Nanobody variants against an ABC transporter ATP-binding protein

The target is an ABC transporter ATP-binding protein from the Terrabacteria group, possibly a single domain: SFPARRSSDLPDPMTPSDPTMPIGKQVAASLRKHNKVSKKEGQKAALELLKLVGIPEAEKRINSYPHQFSGGQRQRIVIAIALVCYPEILIADEPTTALDVTIQAQILELLKEIQTKIDTSIIFITHDLGVVANVADRVAVMYGGRIVEVGTSEEIFYNPQHPYTWGLLGSMPTLDSAND

Starting nanobody, numbered sequentially: QVQLVESGGGLVQAGGSLRLSCAASGRTDSIYTMGWFRQAPGKEREFVAAIRRSTGRTYYADSVKGRFTISRDNAKNTVYLQMNSLKPEDTAVYYCAATLSFLGKARLQESYDYWGQGTQVTVSS

The predicted pose of the binder on its target:
């Protein structure tokens, strides 16, 4: 468990780190902080990332501030910041916890779409199996800090082998094992 | 706008090594990724290795991982492919490629805008 003081001192990974900085500059700064990248190259990369994550009219809004965007749009900007350094693996730890269920679904669909377009692999950590059923390629079910079952999404949702997995799936109101 | 010239190909015995070079000229400050592809007779062109200039991140085909190393000399606008422990199946024409786009998958040939003329690598048994 985390001490309360350590938890309150950590930045929220789901929000931009500097509310007083334009979103394009924040994306570019993430790239330029650790690399020899010109300002012009950084801004071009930032624009391409903002378009990738679905910020409408990105060219016109690249100099806008985070408060000028909805919560879901700010989440997309955080994703762009995380992706601009082209990590091999992005770990999305409960990336939708603070969002309503409709926006959660939109963010998960975005991540599914993005992974088809870039070289980054994405690992979701979530409590909600129902929301990830259509977006994950493979699922690992964990109990007590241990992986108890691994398979394709189809294997886990339609042919679960572990009693804990059965329990999780049994609490889902719309799961139909007949087929897709 | 970007020209790519490969060199360093040749004939080598199995187990040997070669170093390929690809010199870029023109608008080299706009290049985000450079890579190597190869094509054996009668086969599709396949990905070998790539490097992203902005992050230094490298990518390798499974068939060459651990044997080939891609590197870049930014001052010379040159990318190198060090090929060690060569096998007869590495025989192919090796092509250098570059893209001006920040996004895209480094392993896909469709991500690349500019291509060199190719250099032959032949590995004898």
């Amino acid at each position: 468990s985390f001490p309360a003081r350590r938890s309150s001192d950590l930045p929220d990974p789901m929000t931009p780190s500097d509310p007083t900085m334009p979103i394009g500059k924040q994306v570019a700064a993430s790239l330029r902080k650790h690399n020899k990248v010109s300002k012009k190259e950084g801004q071009k990369a930032a624009l391409e990332l903002l378009k990738l994550v679905g910020i409408p009219e990105a060219e016109k809004r690249i100099n806008s501030y985070p408060h000028q965007f909805s919560g879901g749009q700010r989440q997309r900007i955080v994703i762009a910041i995380a992706l601009v350094c082209y990590p091999e693996i992005l770990i999305a730890d409960e990336p939708t916890t603070a969002l309503d269920v409709t926006i959660q679904a939109q963010i998960l669909e975005l991540l599914k779409e993005i992974q088809t377009k870039i070289d980054t692999s994405i690992i979701f950590i979530t409590h909600d199996l129902g929301v990830v059923a259509n977006v994950a390629d493979r699922v690992a079910v964990m109990y007590g800090g241990r992986i108890v079952e691994v398979g394709t999404s189809e294997e886990i949702f339609y042919n679960p082998q572990h009693p804990y997995t059965w329990g999780l799936l049994g609490s889902m109101p719309t799961l139909d094992s007949a087929n897709d | 706008q970007v020209q790519l010239v490969e060199s360093g190909g040749g004939l080598v015995q199995a187990g040997g090594s070669l170093r390929l070079s690809c010199a870029a000229s023109g608008r080299t400050d706009s290049i985000y990724t450079m890579g190597w592809f190869r094509q054996a007779p009668g086969k599709e062109r396949e990905f070998v290795a790539a490097i992203r200039r902005s992050t230094g991140r490298t990518y390798y085909a499974d068939s060459v991982k651990g044997r080939f190393t891609i590197s870049r000399d930014n001052a010379k606008n040159t990318v190198y492919l060090q090929m060690n422990s060569l096998k007869p199946e590495d025989t192919a024409v090796y092509y250098c490629a570059a893209t001006l786009s920040f996004l895209g998958k480094a392993r896909l040939q469709e991500s690349y805008d500019y291509w060199g003329q190719g250099t032959q690598v032949t590995v004898s048994s």

All structures and rankings here are computed predictions, not laboratory measurements.

1. Phenylalanine goes in place of the nanobody's Arg57, arginine in place of Tyr59 and alanine in place of Leu103. On the target, Arg57 hydrogen-bonds to the Tyr86 backbone, Tyr59 meets Asp119, and Leu103 lies against Glu48, Leu49 and Leu52. The variant ranks far worse than the starting design, which remains the reference. No reliable pose emerges; lost leucine packing may contribute.

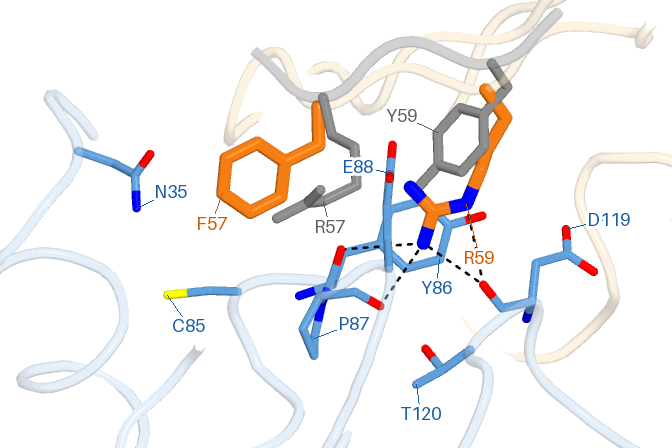
Phenylalanine for Arg57 and arginine for Tyr59 near target Tyr86 and Asp119, with old side chains gray, new ones orange and target residues blue. Throughout, dashed lines are the polar contacts of just the one model drawn; the text follows the consensus of the predictions, so the two can differ.

2. Glutamate comes in place of Tyr32, threonine in place of Leu100 and glutamate in place of Gly104. Tyr32 rests against target Glu41 and Lys44, while the backbones of Leu100 and Gly104 bond to target Lys44 and Tyr86, respectively. This variant ranks much lower, and its placement is uncertain. The added acids may be repelled by target Glu41 and Asp119.

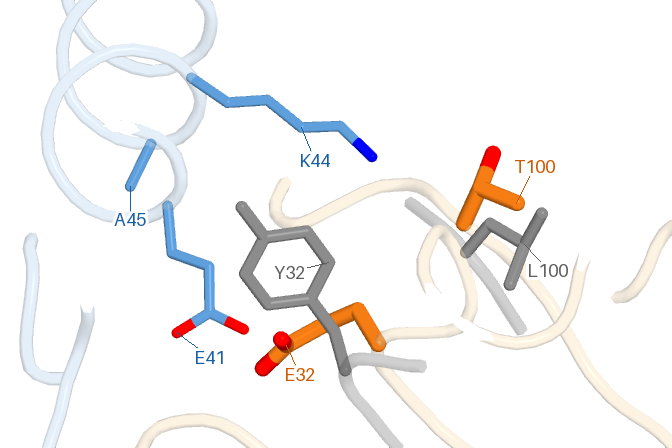
Glutamate for Tyr32 and threonine for Leu100, with target Glu41, Lys44 and Ala45.

3. The edits are threonine in place of Ser30, tyrosine in place of Phe102 and glycine in place of Arg107. Ser30 and Arg107 contribute little contact, whereas Phe102, in CDR3, sits among target Ala45, Glu48, Leu49, Val84 and Tyr86. The ranking is essentially unchanged, and the reference stays. Tyr102 reaches target Leu31 and hydrogen-bonds to the Val84 backbone, so this largely hydrophobic pocket seems to accommodate a hydroxyl.

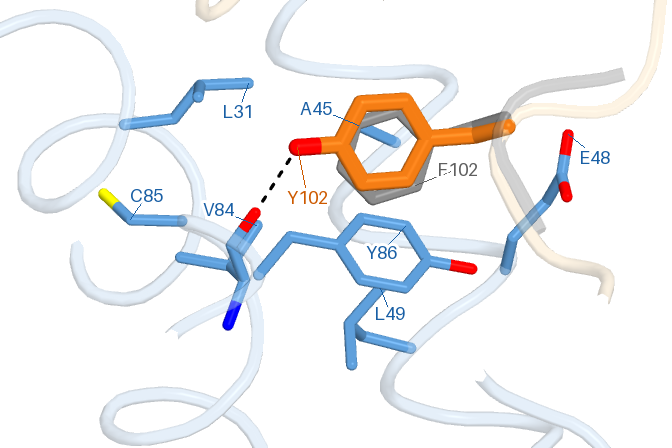
Tyrosine for Phe102 among target Leu31, Val84 and Tyr86.

4. Arginine goes in place of Asp29, which grazes target Glu41, and methionine in place of both Tyr32, beside target Glu41 and Lys44, and the pocket residue Phe102. The variant ranks worse. Met32 keeps only Lys44, and although Met102 occupies the pocket, neighbouring Leu103 loses target Glu48 and Leu49. Flexible methionines may support these loops less well than rings.

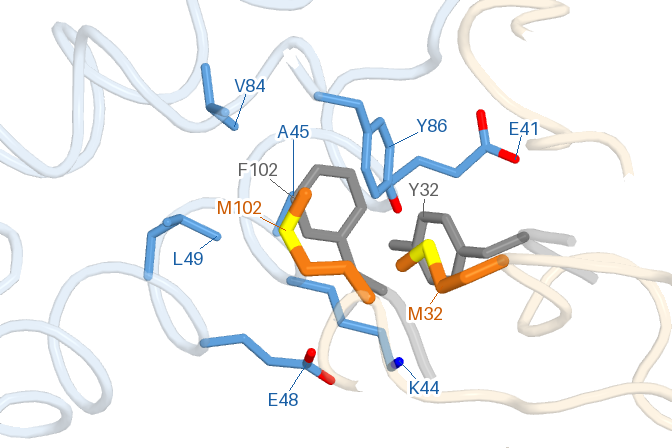
Methionine for Phe102 and Tyr32, with target Lys44, Glu48 and Tyr86.

5. This variant has threonine in place of Ser54, lysine in place of Arg57 and arginine in place of Ser101. The serines brush target Val37 and Glu48, respectively, and Arg57 bonds to the target's Tyr86 backbone. It ranks better and becomes the reference. Thr54 settles against Val37, Arg101 stays peripheral, and Lys57 lies along Tyr86 and forms a salt bridge with target Glu88. That charge pair plausibly helps, though no edit is isolated.

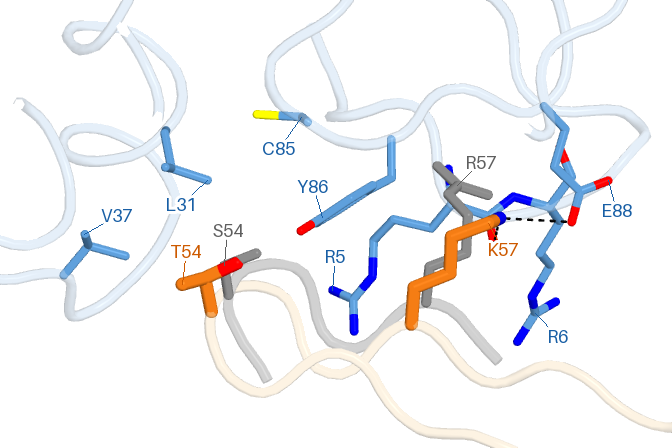
Lysine for Arg57 and threonine for Ser54, with target Val37, Tyr86 and Glu88.

6. Arginine comes in place of Lys57, the partner of target Glu88, tyrosine in place of Phe102 in the pocket, and histidine in place of Gly104, which skims target Lys117 and Asp119. Against the reference, this ranks lower. Tyr102 again bonds to target Val84, but the Glu88 salt bridge disappears, as does one between the nanobody's Arg52 and target Asp119. Those losses could explain the drop.

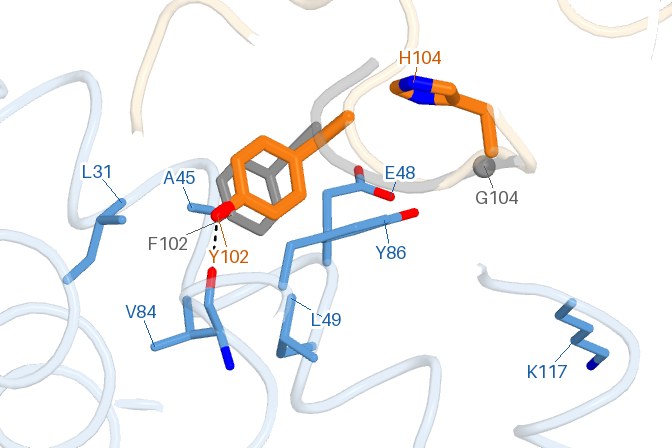
Tyrosine for Phe102 and histidine for Gly104, with target Val84, Tyr86 and Lys117.

7. Serine returns in place of Thr54, with glycine in place of Leu100 and tyrosine in place of Phe102. Thr54 touches target Val37, the Leu100 backbone bonds to target Lys44, and Phe102 fills the pocket. The variant ranks higher and is the new reference. Ser54 meets target Leu31, Gly100 makes only slight contact, and Tyr102 adds the Val84 bond while keeping phenylalanine's contacts. Since tyrosine brought no overall gain in variants 3 and 6, any benefit probably depends on the accompanying residues.

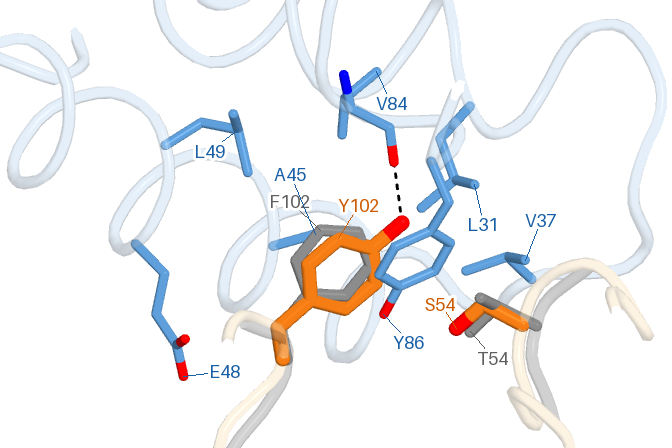
Tyrosine for Phe102 and serine for Thr54, with target Leu31, Val37 and Val84.

8. Glutamine goes in place of Asp29, and tryptophan in place of both Tyr32 and Lys105. Asp29 grazes target Lys40, Tyr32 covers target Glu41 and Lys44, and Lys105 runs along target Thr116 to Asp119. A much lower ranking follows. Trp105 gains hydrogen bonds to Lys117 and Asp119, but Tyr102 and Leu103 lose their backbone bonds to target Glu48. The bulky rings may shift CDR3.

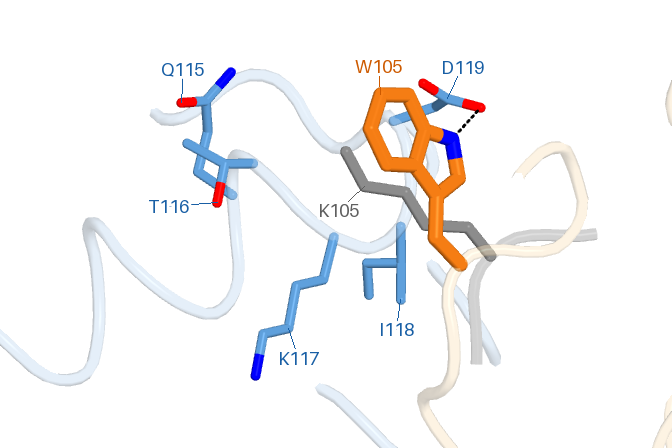
Tryptophan for Lys105 beside target Thr116, Lys117 and Asp119.

9. Here glycine stands in place of Arg52, asparagine in place of Tyr102 and aspartate in place of Leu103. Arg52 pairs with target Asp119, while the other two cover the hydrophobic surface around target Leu49. The variant ranks far worse and has no dependable pose. Small polar residues probably suit that surface poorly, especially an acid beside target Glu48.

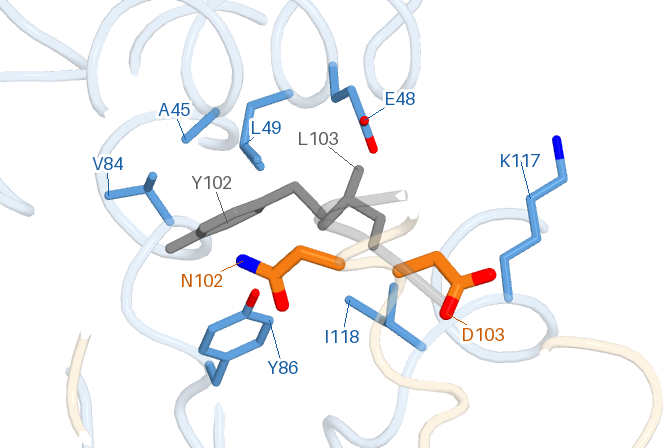
Asparagine for Tyr102 and aspartate for Leu103, overlaid on the earlier design's pose, with target Glu48, Leu49 and Tyr86.

10. Phenylalanine goes in place of both Arg52 and Tyr102, and threonine in place of Arg101. On the target, these residues pair with Asp119, bond to Val84 and graze Glu48, respectively. It ranks much lower, with no trustworthy placement. Earlier references carried Phe102, so losing Arg52's salt bridge is a likelier cause.

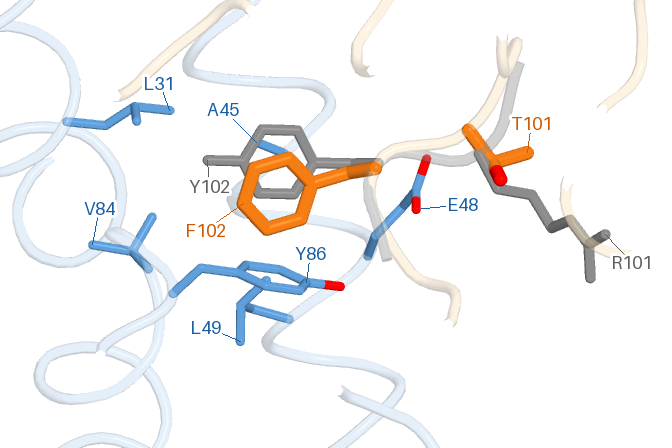
Phenylalanine for Tyr102 and threonine for Arg101, with target Glu48, Val84 and Tyr86.

11. The edits put glycine in place of Thr55, arginine in place of Lys57 and valine in place of Ala106. Thr55 contacts target Asn35, Cys85 and Tyr86, Lys57 pairs with target Glu88, and Ala106 bonds through its backbone to target Asp119. The result ranks far worse. Val106 keeps that bond and Arg57 still pairs with Glu88, but it also approaches the target's like-charged Arg6. Arg52 and Tyr59 lose Asp119, which, with the missing threonine packing, may account for the decline.

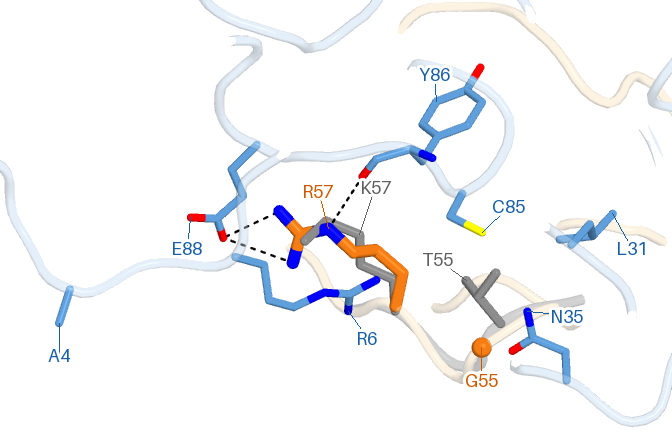
Arginine for Lys57 and glycine for Thr55, with target Arg6, Asn35 and Glu88.

12. Serine comes in place of Arg52, phenylalanine in place of Tyr102 and valine in place of Gly104. Arg52 touches target Tyr86 and Asp119, Tyr102 bonds to target Val84, and Gly104 skims target Lys117 to Asp119. This variant ranks much worse. Ser52 makes no stable contact, the Val84 bond goes, and the nanobody's Arg53 loses its salt bridge to target Glu41. Weaker anchoring of CDR2 is a plausible reason.

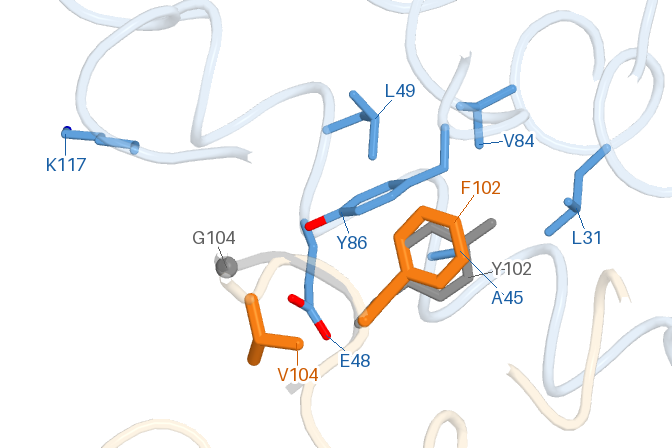
Phenylalanine for Tyr102 and valine for Gly104, with target Val84, Tyr86 and Lys117.

13. Asparagine goes in place of Lys57, isoleucine in place of Tyr102 and serine in place of Lys105. The old residues engage the target's Glu88, pocket and Thr116 to Asp119 loop, respectively. The variant ranks far lower, and its pose is unresolved. Shortening all three side chains probably removes too much contact.

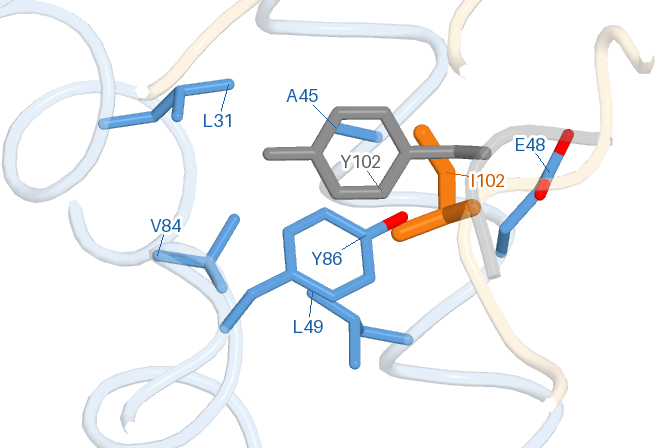
Isoleucine for Tyr102 among target Leu31, Leu49 and Val84.

14. This variant carries tyrosine in place of Thr55, asparagine in place of Tyr59 and leucine in place of Tyr102. Thr55 sits by target Cys85, Tyr59 by target Asp119, and Tyr102 in the pocket. It ranks far worse, with no credible pose to explain why. Crowding at position 55 and an underfilled pocket are both possible.

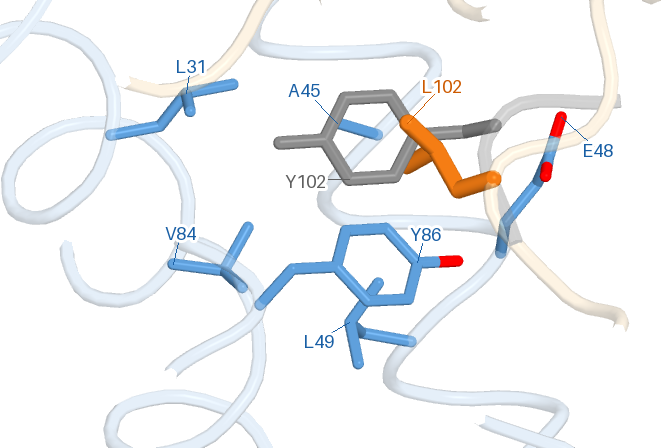
Leucine for Tyr102 among target Ala45, Val84 and Tyr86.

15. Serine goes in place of Gly100, isoleucine in place of Tyr102 and phenylalanine in place of Leu103. Gly100 brushes target Lys44, Tyr102 fills the pocket, and Leu103 reaches target Leu52. The ranking is much lower. Ser100 gains a backbone bond to Lys44, but Ile102 loses target Leu31, Leu49 and Val84, while Phe103 leaves Leu52 for the pocket. The pocket appears to draw in a ring, rearranging the loop.

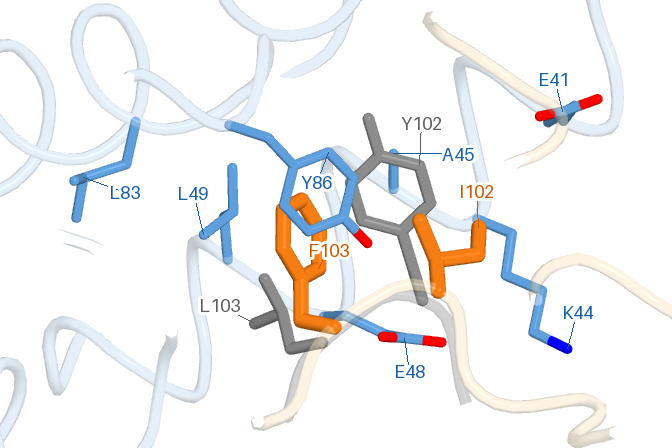
Isoleucine for Tyr102 and phenylalanine for Leu103, with target Ala45, Leu49 and Tyr86.

The best design is variant 7, which ranks far better than the start and has a confidently predicted interface. It carries forward Lys57, Gly100, Arg101 and Tyr102: QVQLVESGGGLVQAGGSLRLSCAASGRTDSIYTMGWFRQAPGKEREFVAAIRRSTGKTYYADSVKGRFTISRDNAKNTVYLQMNSLKPEDTAVYYCAATGRYLGKARLQESYDYWGQGTQVTVSS

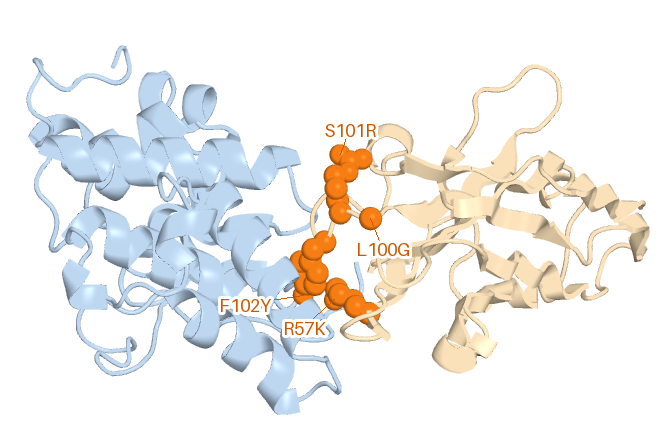
The final complex, with the target pale blue, the nanobody pale orange and side chains that differ from the start as orange spheres.

The predictions favor an aromatic residue at nanobody position 102, in the pocket lined by target Leu31, Ala45, Leu49, Val84 and Tyr86, where tyrosine can also bond to the Val84 backbone. Beside it they favor Leu103 against target Leu49 and Leu52, with both residues' backbones bonded to target Glu48, followed by Gly104 and a long Lys105 along the target's Thr116 to Asp119 loop. Around this core, positive charges meet the target's acids: Arg52 with Asp119, Arg53 with Glu41 and Lys57 with Glu88. Tyr32, Thr55 and Tyr59 supply flanking contacts.

The predictions disfavor nonaromatic residues at 102, added acids at the interface, side chains at 104, and replacing Tyr32, Arg52 or Leu103. Because every variant combines edits, these preferences for individual positions remain inferences.